The surface this antibody Fv covered was a largely helical patch on an HTH myb-type domain-containing protein from fabids. It spanned two helical stretches and the loop between them, with nonpolar side chains set among lysines, arginines and an aspartate.

Target sequence: MGSSRSRASATAKERLRWTQELHDRFVVAVNRLGGPDRATPKGILKGMKTMGISELSIYHVKSHLQKYRISKLIPESSTSKFLP

Starting Fv: VH: QVQLLESGGKLVKPGGSLRLSCAASGFTFSDSEMIWIRQAPGKGLEWISYINHNGGVTIYADSLMGRFTISRDNAKNSLYLQMNSLRTEDTAVYYCARGPPLGGGGYNQQYGLDHWGQGTLVTVSS VL: DIVMTQSPLSLPVTPGEPASISCRSSQSDDDPRLPDFIEWYLQKPGQSPQLLIYLASNRASGVPDRFSGSGSGTDFTLKISRVEAEDAGVYYCMQSYIFPDTFGGGTKVEIK

Predicted complex (target, then binder):
Amino acid sequence: MGSSRSRASATAKERLRWTQELHDRFVVAVNRLGGPDRATPKGILKGMKTMGISELSIYHVKSHLQKYRISKLIPESSTSKFLP
Amino acid sequence: QVQLLESGGKLVKPGGSLRLSCAASGFTFSDSEMIWIRQAPGKGLEWISYINHNGGVTIYADSLMGRFTISRDNAKNSLYLQMNSLRTEDTAVYYCARGPPLGGGGYNQQYGLDHWGQGTLVTVSS
Amino acid sequence: DIVMTQSPLSLPVTPGEPASISCRSSQSDDDPRLPDFIEWYLQKPGQSPQLLIYLASNRASGVPDRFSGSGSGTDFTLKISRVEAEDAGVYYCMQSYIFPDTFGGGTKVEIK
């Protein structure tokens, strides 16, 4: 899957349904990598593959991580995430 | 103070079943992931199973071949390992260990398996 | 699965002398933005294992400062600057970034 794989990744429009089971494994992978701010899409993808999830692309993970990070910005909380 | 106490280890025949328990106290059990590790006599440590804080995710070492089931009851502060189709190579001391608390493993808290039980011996022999 | 290879298998040490234990991973994390998820454990004779080092170089609570961890990528080292009698036992490294977590084969430290 040489260079054609990178074209498929760049133009991929495949939508993934994030079921509860899939999301729970995503959260485990994120937490093992030190939380949403430290975890990287590449690391999360590796972790999810070891939990039996082989159908994910880096784009699925990157997109979900961006949404997840936003969901962790709690308006009532002035946590260390906002430290200067 | 944190305590983990395994129980249920005994002599069983090959093909038999056994359930191990791990009683937890001194910390908020429902915030911690939990791990089972075993050690065959005279051998090294083998990681065998993981369960996240609420039981929604379980992971097993391939060597178990689907014969073991990890579970937890957070209301009873208890972790379990159901072992089926036991083989002589399953003979070991079985330890439970706690992992880092939910959401805190990398930035501001200790990582790793920071508390282990004393172990319970399972002997599988005809 | 990641294989963790420890050396030496046995390490006799004179009290007061330094000791060094090596751990090599069959696979490194290829993301340089992540820390190395390597832990070190000591199992003293007749006891359960205890955590010494996490994230390759951080001492666990209550661990004396004569213990230090170092390394990155595939090569990791645990050092004891001045071995004491209570340090006897089997030392294990473990990787925890890819399921299933895997231990090294162990290094038995004996006090001569």

Everything said here about structures and binding comes from computed predictions, with nothing measured. Numbering runs sequentially along each chain, and residues without a VH or VL label belong to the target. Each variant carried one swap and was compared with the baseline, the best design up to that point.

## Variant 1: VL F99E

VL F99, in CDR-L3, lay against V28, R32 and M51. Glutamate here was predicted to impair binding severely, and the Fv could no longer be placed reliably. Although an acid might seem to suit R32, this one probably removed a broad nonpolar contact and put a charge beside valine and methionine.

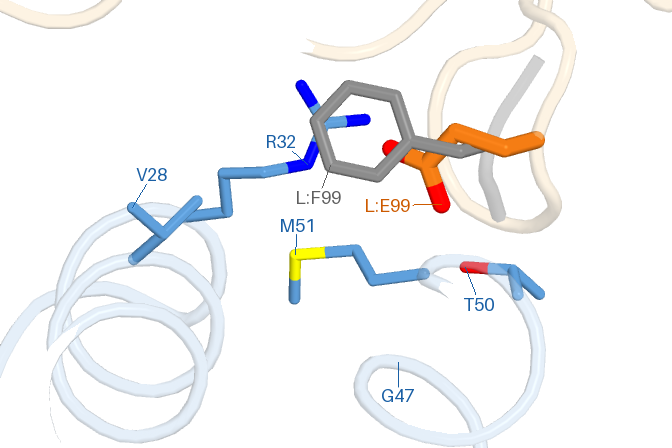
VL F99E overlaid on the earlier pose near V28, R32 and M51, with the old side chain gray, the new one orange and target residues blue. Each close-up shows one of several predicted models, with close polar atoms joined by dashes; the text goes by what most predictions agree on, which may be fewer bonds.

## Variant 2: VL Y97E

Nearby in CDR-L3, VL Y97 only grazed R32. The swap was predicted to impair binding, even though the glutamate formed a salt bridge with K46. That lysine already had a partner in VL D29, so another may have added too little to pay for losing the aromatic ring.

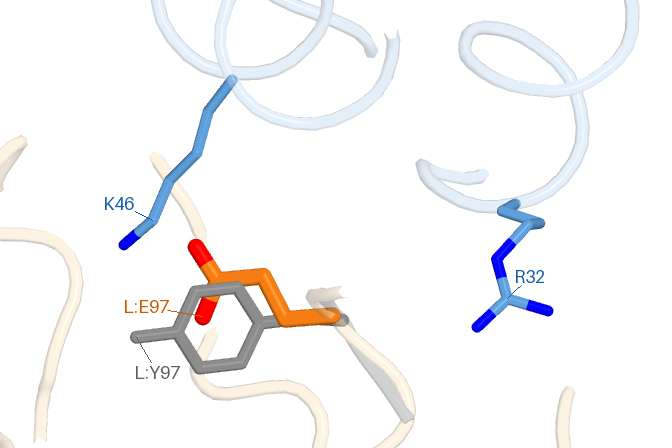
VL Y97E, shown with R32 and K46.

## Variant 3: VL D31N

VL D31, in CDR-L1, made marginal contact with K42. Its amide counterpart was predicted to impair binding sharply, leaving no dependable pose. So light a contact hardly explains this, but the negative charge may have mattered near a lysine-rich surface, or helped shape the loop.

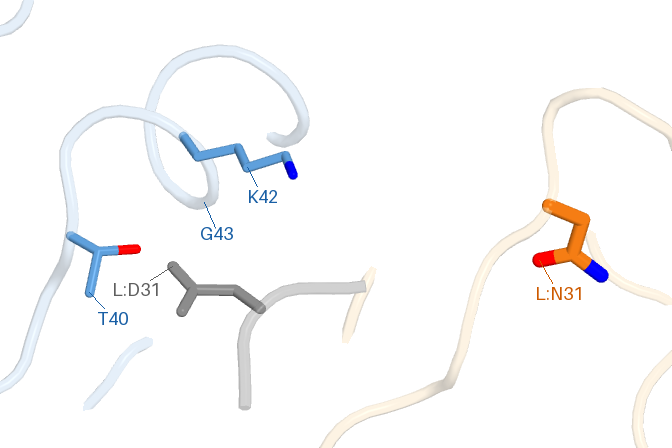
VL D31N overlaid on the earlier pose, with T40, K42 and G43.

## Variant 4: VL I98L

VL I98, in CDR-L3, rested against T50. Leucine was predicted to improve binding, and this variant became the baseline. The pose shifted, and the new side chain reached both K46 and T50. Leucine branches farther from the backbone than isoleucine, which may have let it fit along the nonpolar stem of the lysine.

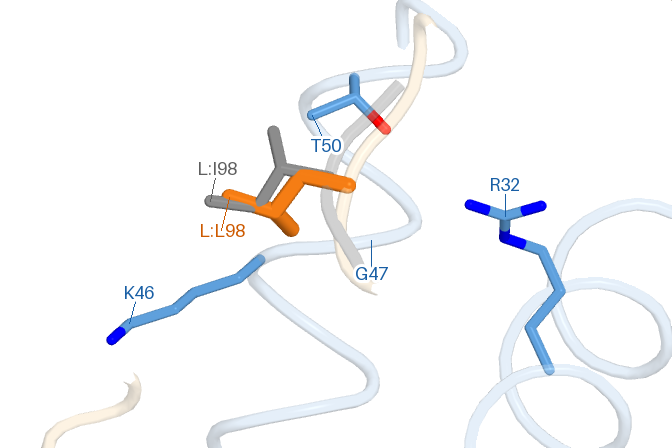
VL I98L, shown with K46, G47 and T50.

## Variant 5: VL L98V

The newly installed VL L98 touched K46 and T50. Shortening it to valine was predicted to impair binding, so leucine stayed. Valine kept both partners, and VL Y97 gained contact with K46, so the contacts alone do not explain the decline. A smaller side chain, branched close to the backbone like isoleucine, perhaps fitted less snugly.

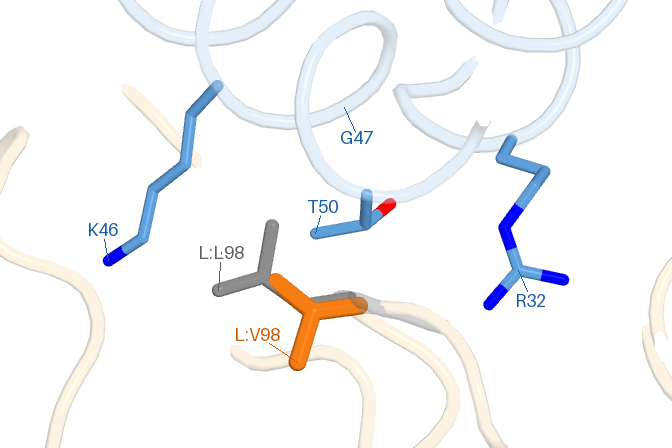
VL L98V beside K46, G47 and T50.

## Variant 6: VL D101Q

VL D101, in CDR-L3, held a salt bridge with R32. Binding was predicted to be heavily impaired by glutamine. The Fv took a different pose, in which the new residue had no consistent contact with the target. The charge pair had probably helped fix the orientation of the whole antibody.

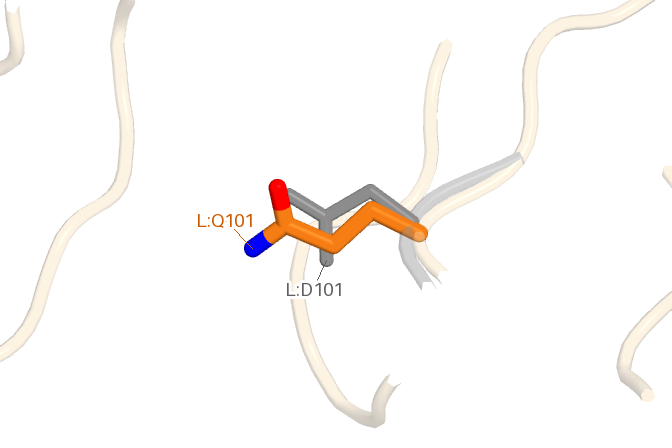
VL D101Q, with the old binder overlaid on the new pose and no target residue close enough to draw.

## Variant 7: VH G103A

VH G103, in CDR-H3, just brushed N31. Alanine left predicted binding essentially unchanged and was not kept. It made a backbone hydrogen bond to N31 and lay against N31 and G35. There was apparently room for a methyl group, though the added contacts brought no clear benefit.

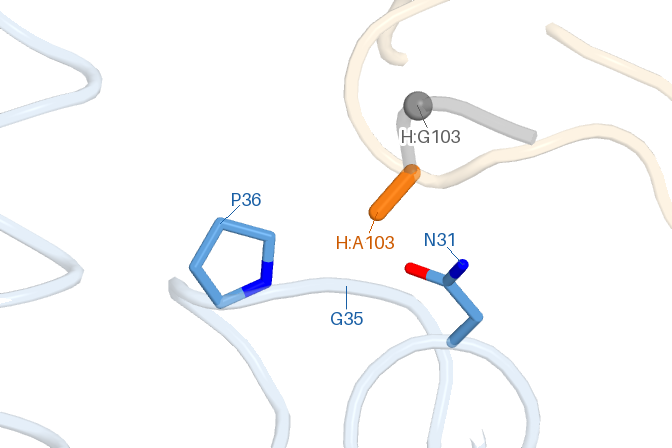
VH G103A, shown with N31, G35 and P36.

## Variant 8: VL L98N

This swap again replaced the leucine lying against K46 and T50. Asparagine was predicted to impair binding greatly. The pose shifted, the new residue touched only T50, and VL Y97 lost a contact with L33, although VL D30 gained a salt bridge with K42. Asparagine resembles leucine in shape but is polar, which suggests that this position needed nonpolar character as well as fit.

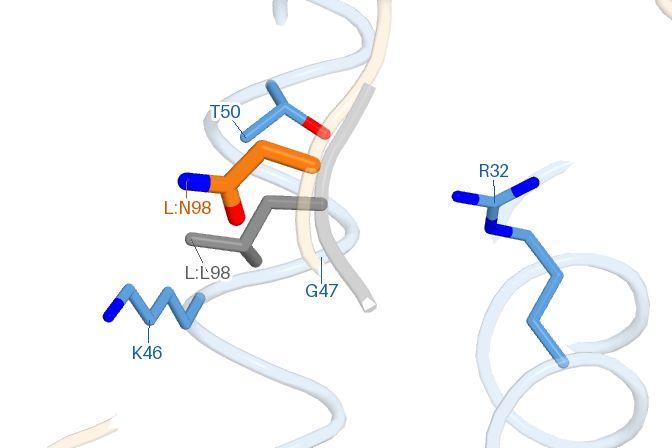
VL L98N near K46, G47 and T50.

## Variant 9: VH G103D

Aspartate was the next replacement for the glycine that skimmed N31. It was predicted to make little difference to binding, and the baseline stood. Contact with N31 remained faint. Since both a methyl group and an acid were tolerated, this position probably contributed little to recognition.

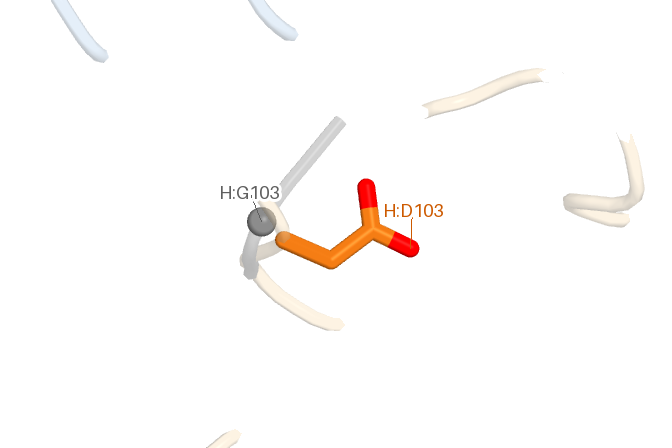
VH G103D, with no target residue close enough to draw.

## Variant 10: VH V57N

VH V57, in CDR-H2, nestled against D24, R25 and V28. Asparagine was predicted to impair binding drastically, and no trustworthy placement of the Fv emerged. Despite its two charged neighbors, the valine had probably supplied a nonpolar fit against V28 and the side-chain carbons around it, which an amide could not replace.

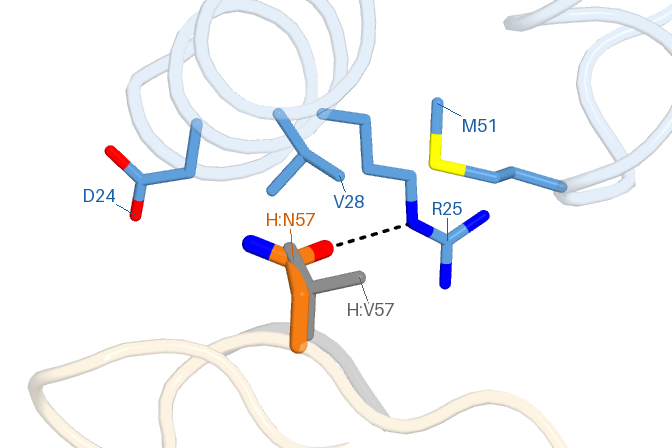
VH V57N, shown with D24, R25, V28 and M51.

## Variant 11: VH G56R

The adjacent VH G56 had only glancing contact with D24 and R25. Arginine was predicted to improve binding and joined VL I98L in the baseline. It lay against Q20 and D24 and formed a salt bridge with D24. The long side chain likely helped by reaching an available acid without giving up an existing side-chain contact.

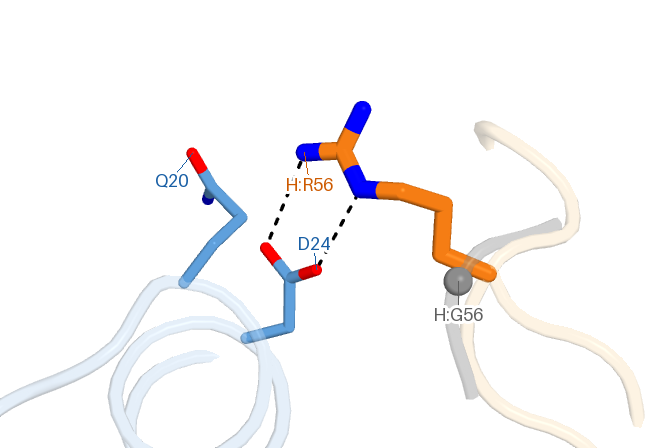
VH G56R, shown with Q20 and D24.

## Variant 12: VH N108Y

VH N108, in CDR-H3, had no lasting contact with the target. With tyrosine, predicted binding stayed about level, so the swap was dropped. The ring lay against G34, and VL P35 picked up a contact with R38. These contacts with the target's loop may have been too shallow to matter.

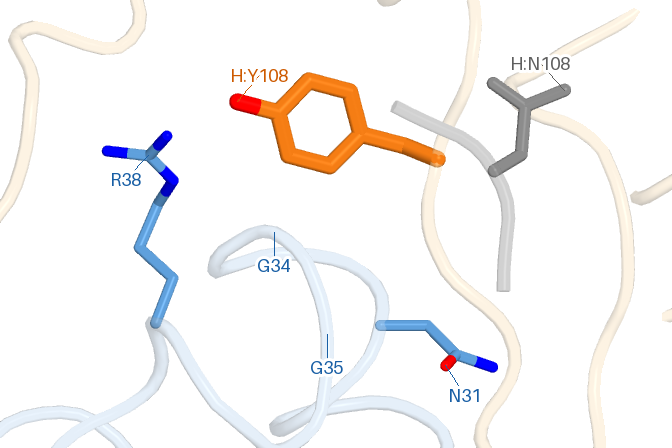
VH N108Y near N31, G34, G35 and R38.

## Variant 13: VH Q109Y

Its neighbor VH Q109 lightly touched G34. Tyrosine was predicted neither to improve nor to impair binding appreciably, and was not adopted. The ring found no stable partner on the target, suggesting that this position lay outside the working interface.

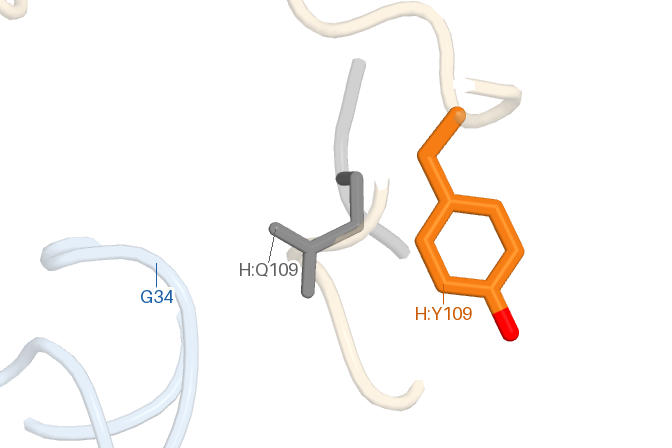
VH Q109Y, shown with G34.

## Variant 14: VL F37W

VL F37, in CDR-L1, sat against L33. Tryptophan had no clear effect on predicted binding, and phenylalanine remained. The larger ring spread across R32, L33 and G34, but the extra coverage seemingly added little to the existing contact with L33.

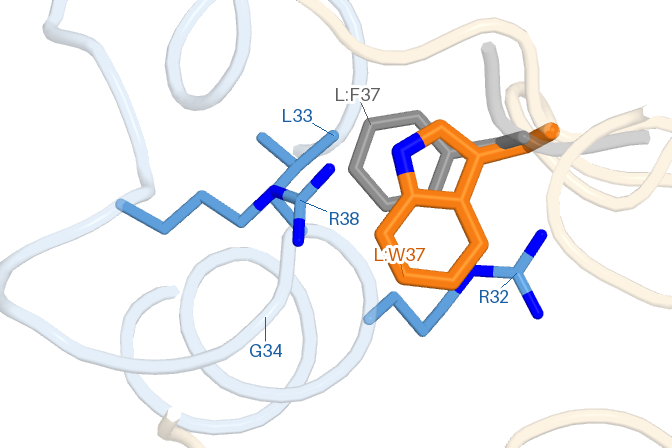
VL F37W beside R32, L33, G34 and R38.

## Variant 15: VL R33D

VL R33, also in CDR-L1, skirted R38 and T40. Reversing its charge was predicted to leave binding much as it was, and the baseline held. The aspartate only grazed T40 and formed no salt bridge with R38. The position was probably too loosely engaged for its charge to count.

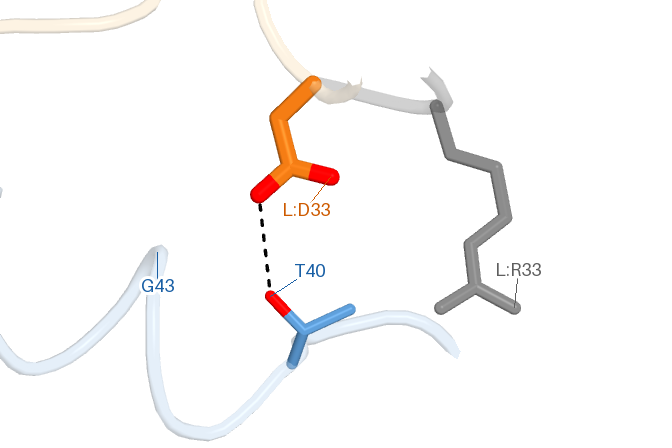
VL R33D, shown with T40 and G43.

## Variant 16: VH L102I

VH L102, in CDR-H3, leaned on N31. Predicted binding hardly moved with isoleucine, which was not retained. It touched V27 as well as N31, and VH E33 gained a hydrogen bond to N31. This site seemed less sensitive to branching than VL position 98.

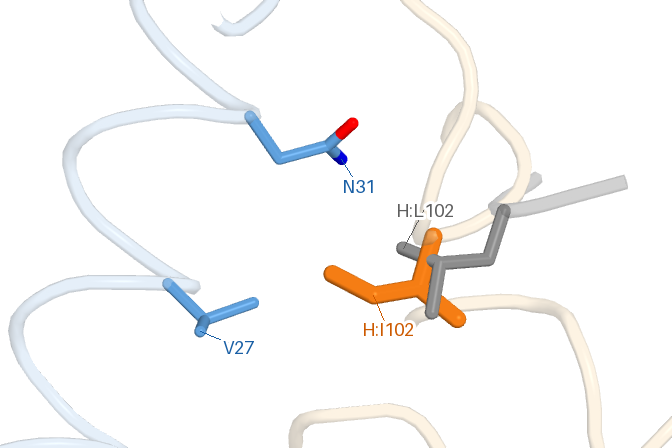
VH L102I, shown with V27 and N31.

## Variant 17: VL F37L

Here leucine replaced the phenylalanine resting on L33. Binding was predicted to be about the same, and the baseline was kept. Leucine preserved the L33 contact. As phenylalanine, tryptophan and leucine all performed similarly, a nonpolar contact with L33 seemed sufficient, with or without a ring.

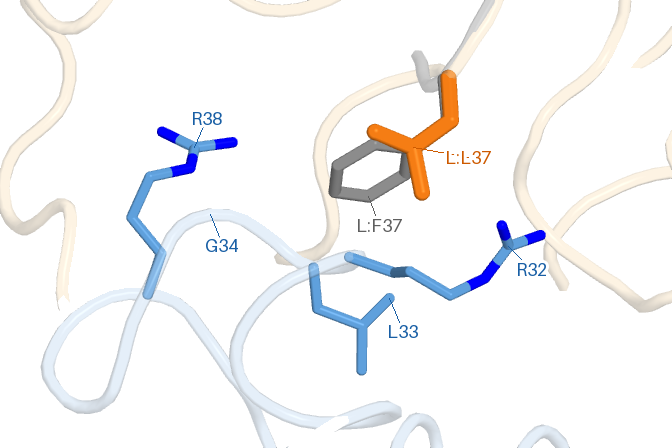
VL F37L near R32, L33, G34 and R38.

## The resulting design

The best design was variant 11, carrying VH G56R + VL I98L. Together these swaps were predicted to improve binding greatly over the starting Fv, and the interface was modelled with confidence.

Final Fv: VH: QVQLLESGGKLVKPGGSLRLSCAASGFTFSDSEMIWIRQAPGKGLEWISYINHNGRVTIYADSLMGRFTISRDNAKNSLYLQMNSLRTEDTAVYYCARGPPLGGGGYNQQYGLDHWGQGTLVTVSS VL: DIVMTQSPLSLPVTPGEPASISCRSSQSDDDPRLPDFIEWYLQKPGQSPQLLIYLASNRASGVPDRFSGSGSGTDFTLKISRVEAEDAGVYYCMQSYLFPDTFGGGTKVEIK

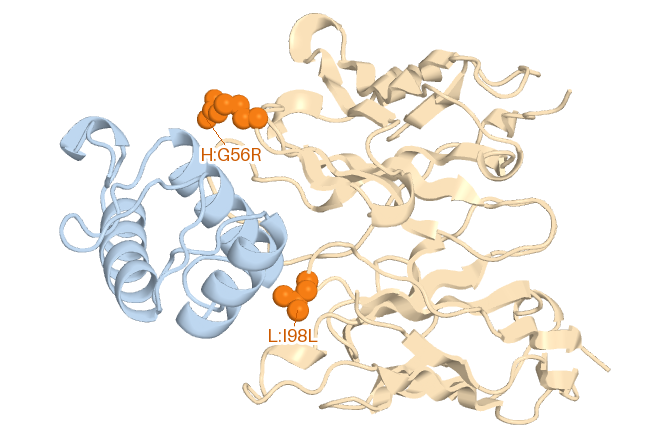
The whole final complex, with the target pale blue, the binder pale orange and the side chains from VH G56R + VL I98L as orange spheres.

## What the target wanted

The predictions favored nonpolar side chains around V28, T50 and M51: an aromatic ring at VL F99, a compact residue at VH V57, and leucine over isoleucine, valine or asparagine at VL position 98. VH Y50, VH N52 and VH I59 also covered this patch but were never varied. L33 accepted any of the nonpolar partners tried at VL position 37.

Around that core, the predictions favored well-placed charges: VL D101 paired with R32, and VH R56 with D24. They also favored keeping the acid at VL D31, which hydrogen-bonded to T40 in the final model, while the untested VL D29 and VL D30 engaged the K42 and K46 patch.

The swaps to avoid, by these predictions, were those that made the nonpolar core polar, neutralized VL D31 or VL D101, or traded the ring of VL Y97 for an acid. Extra contacts from CDR-H3 near N31 and G34 were tolerated but brought no clear predicted gain in binding.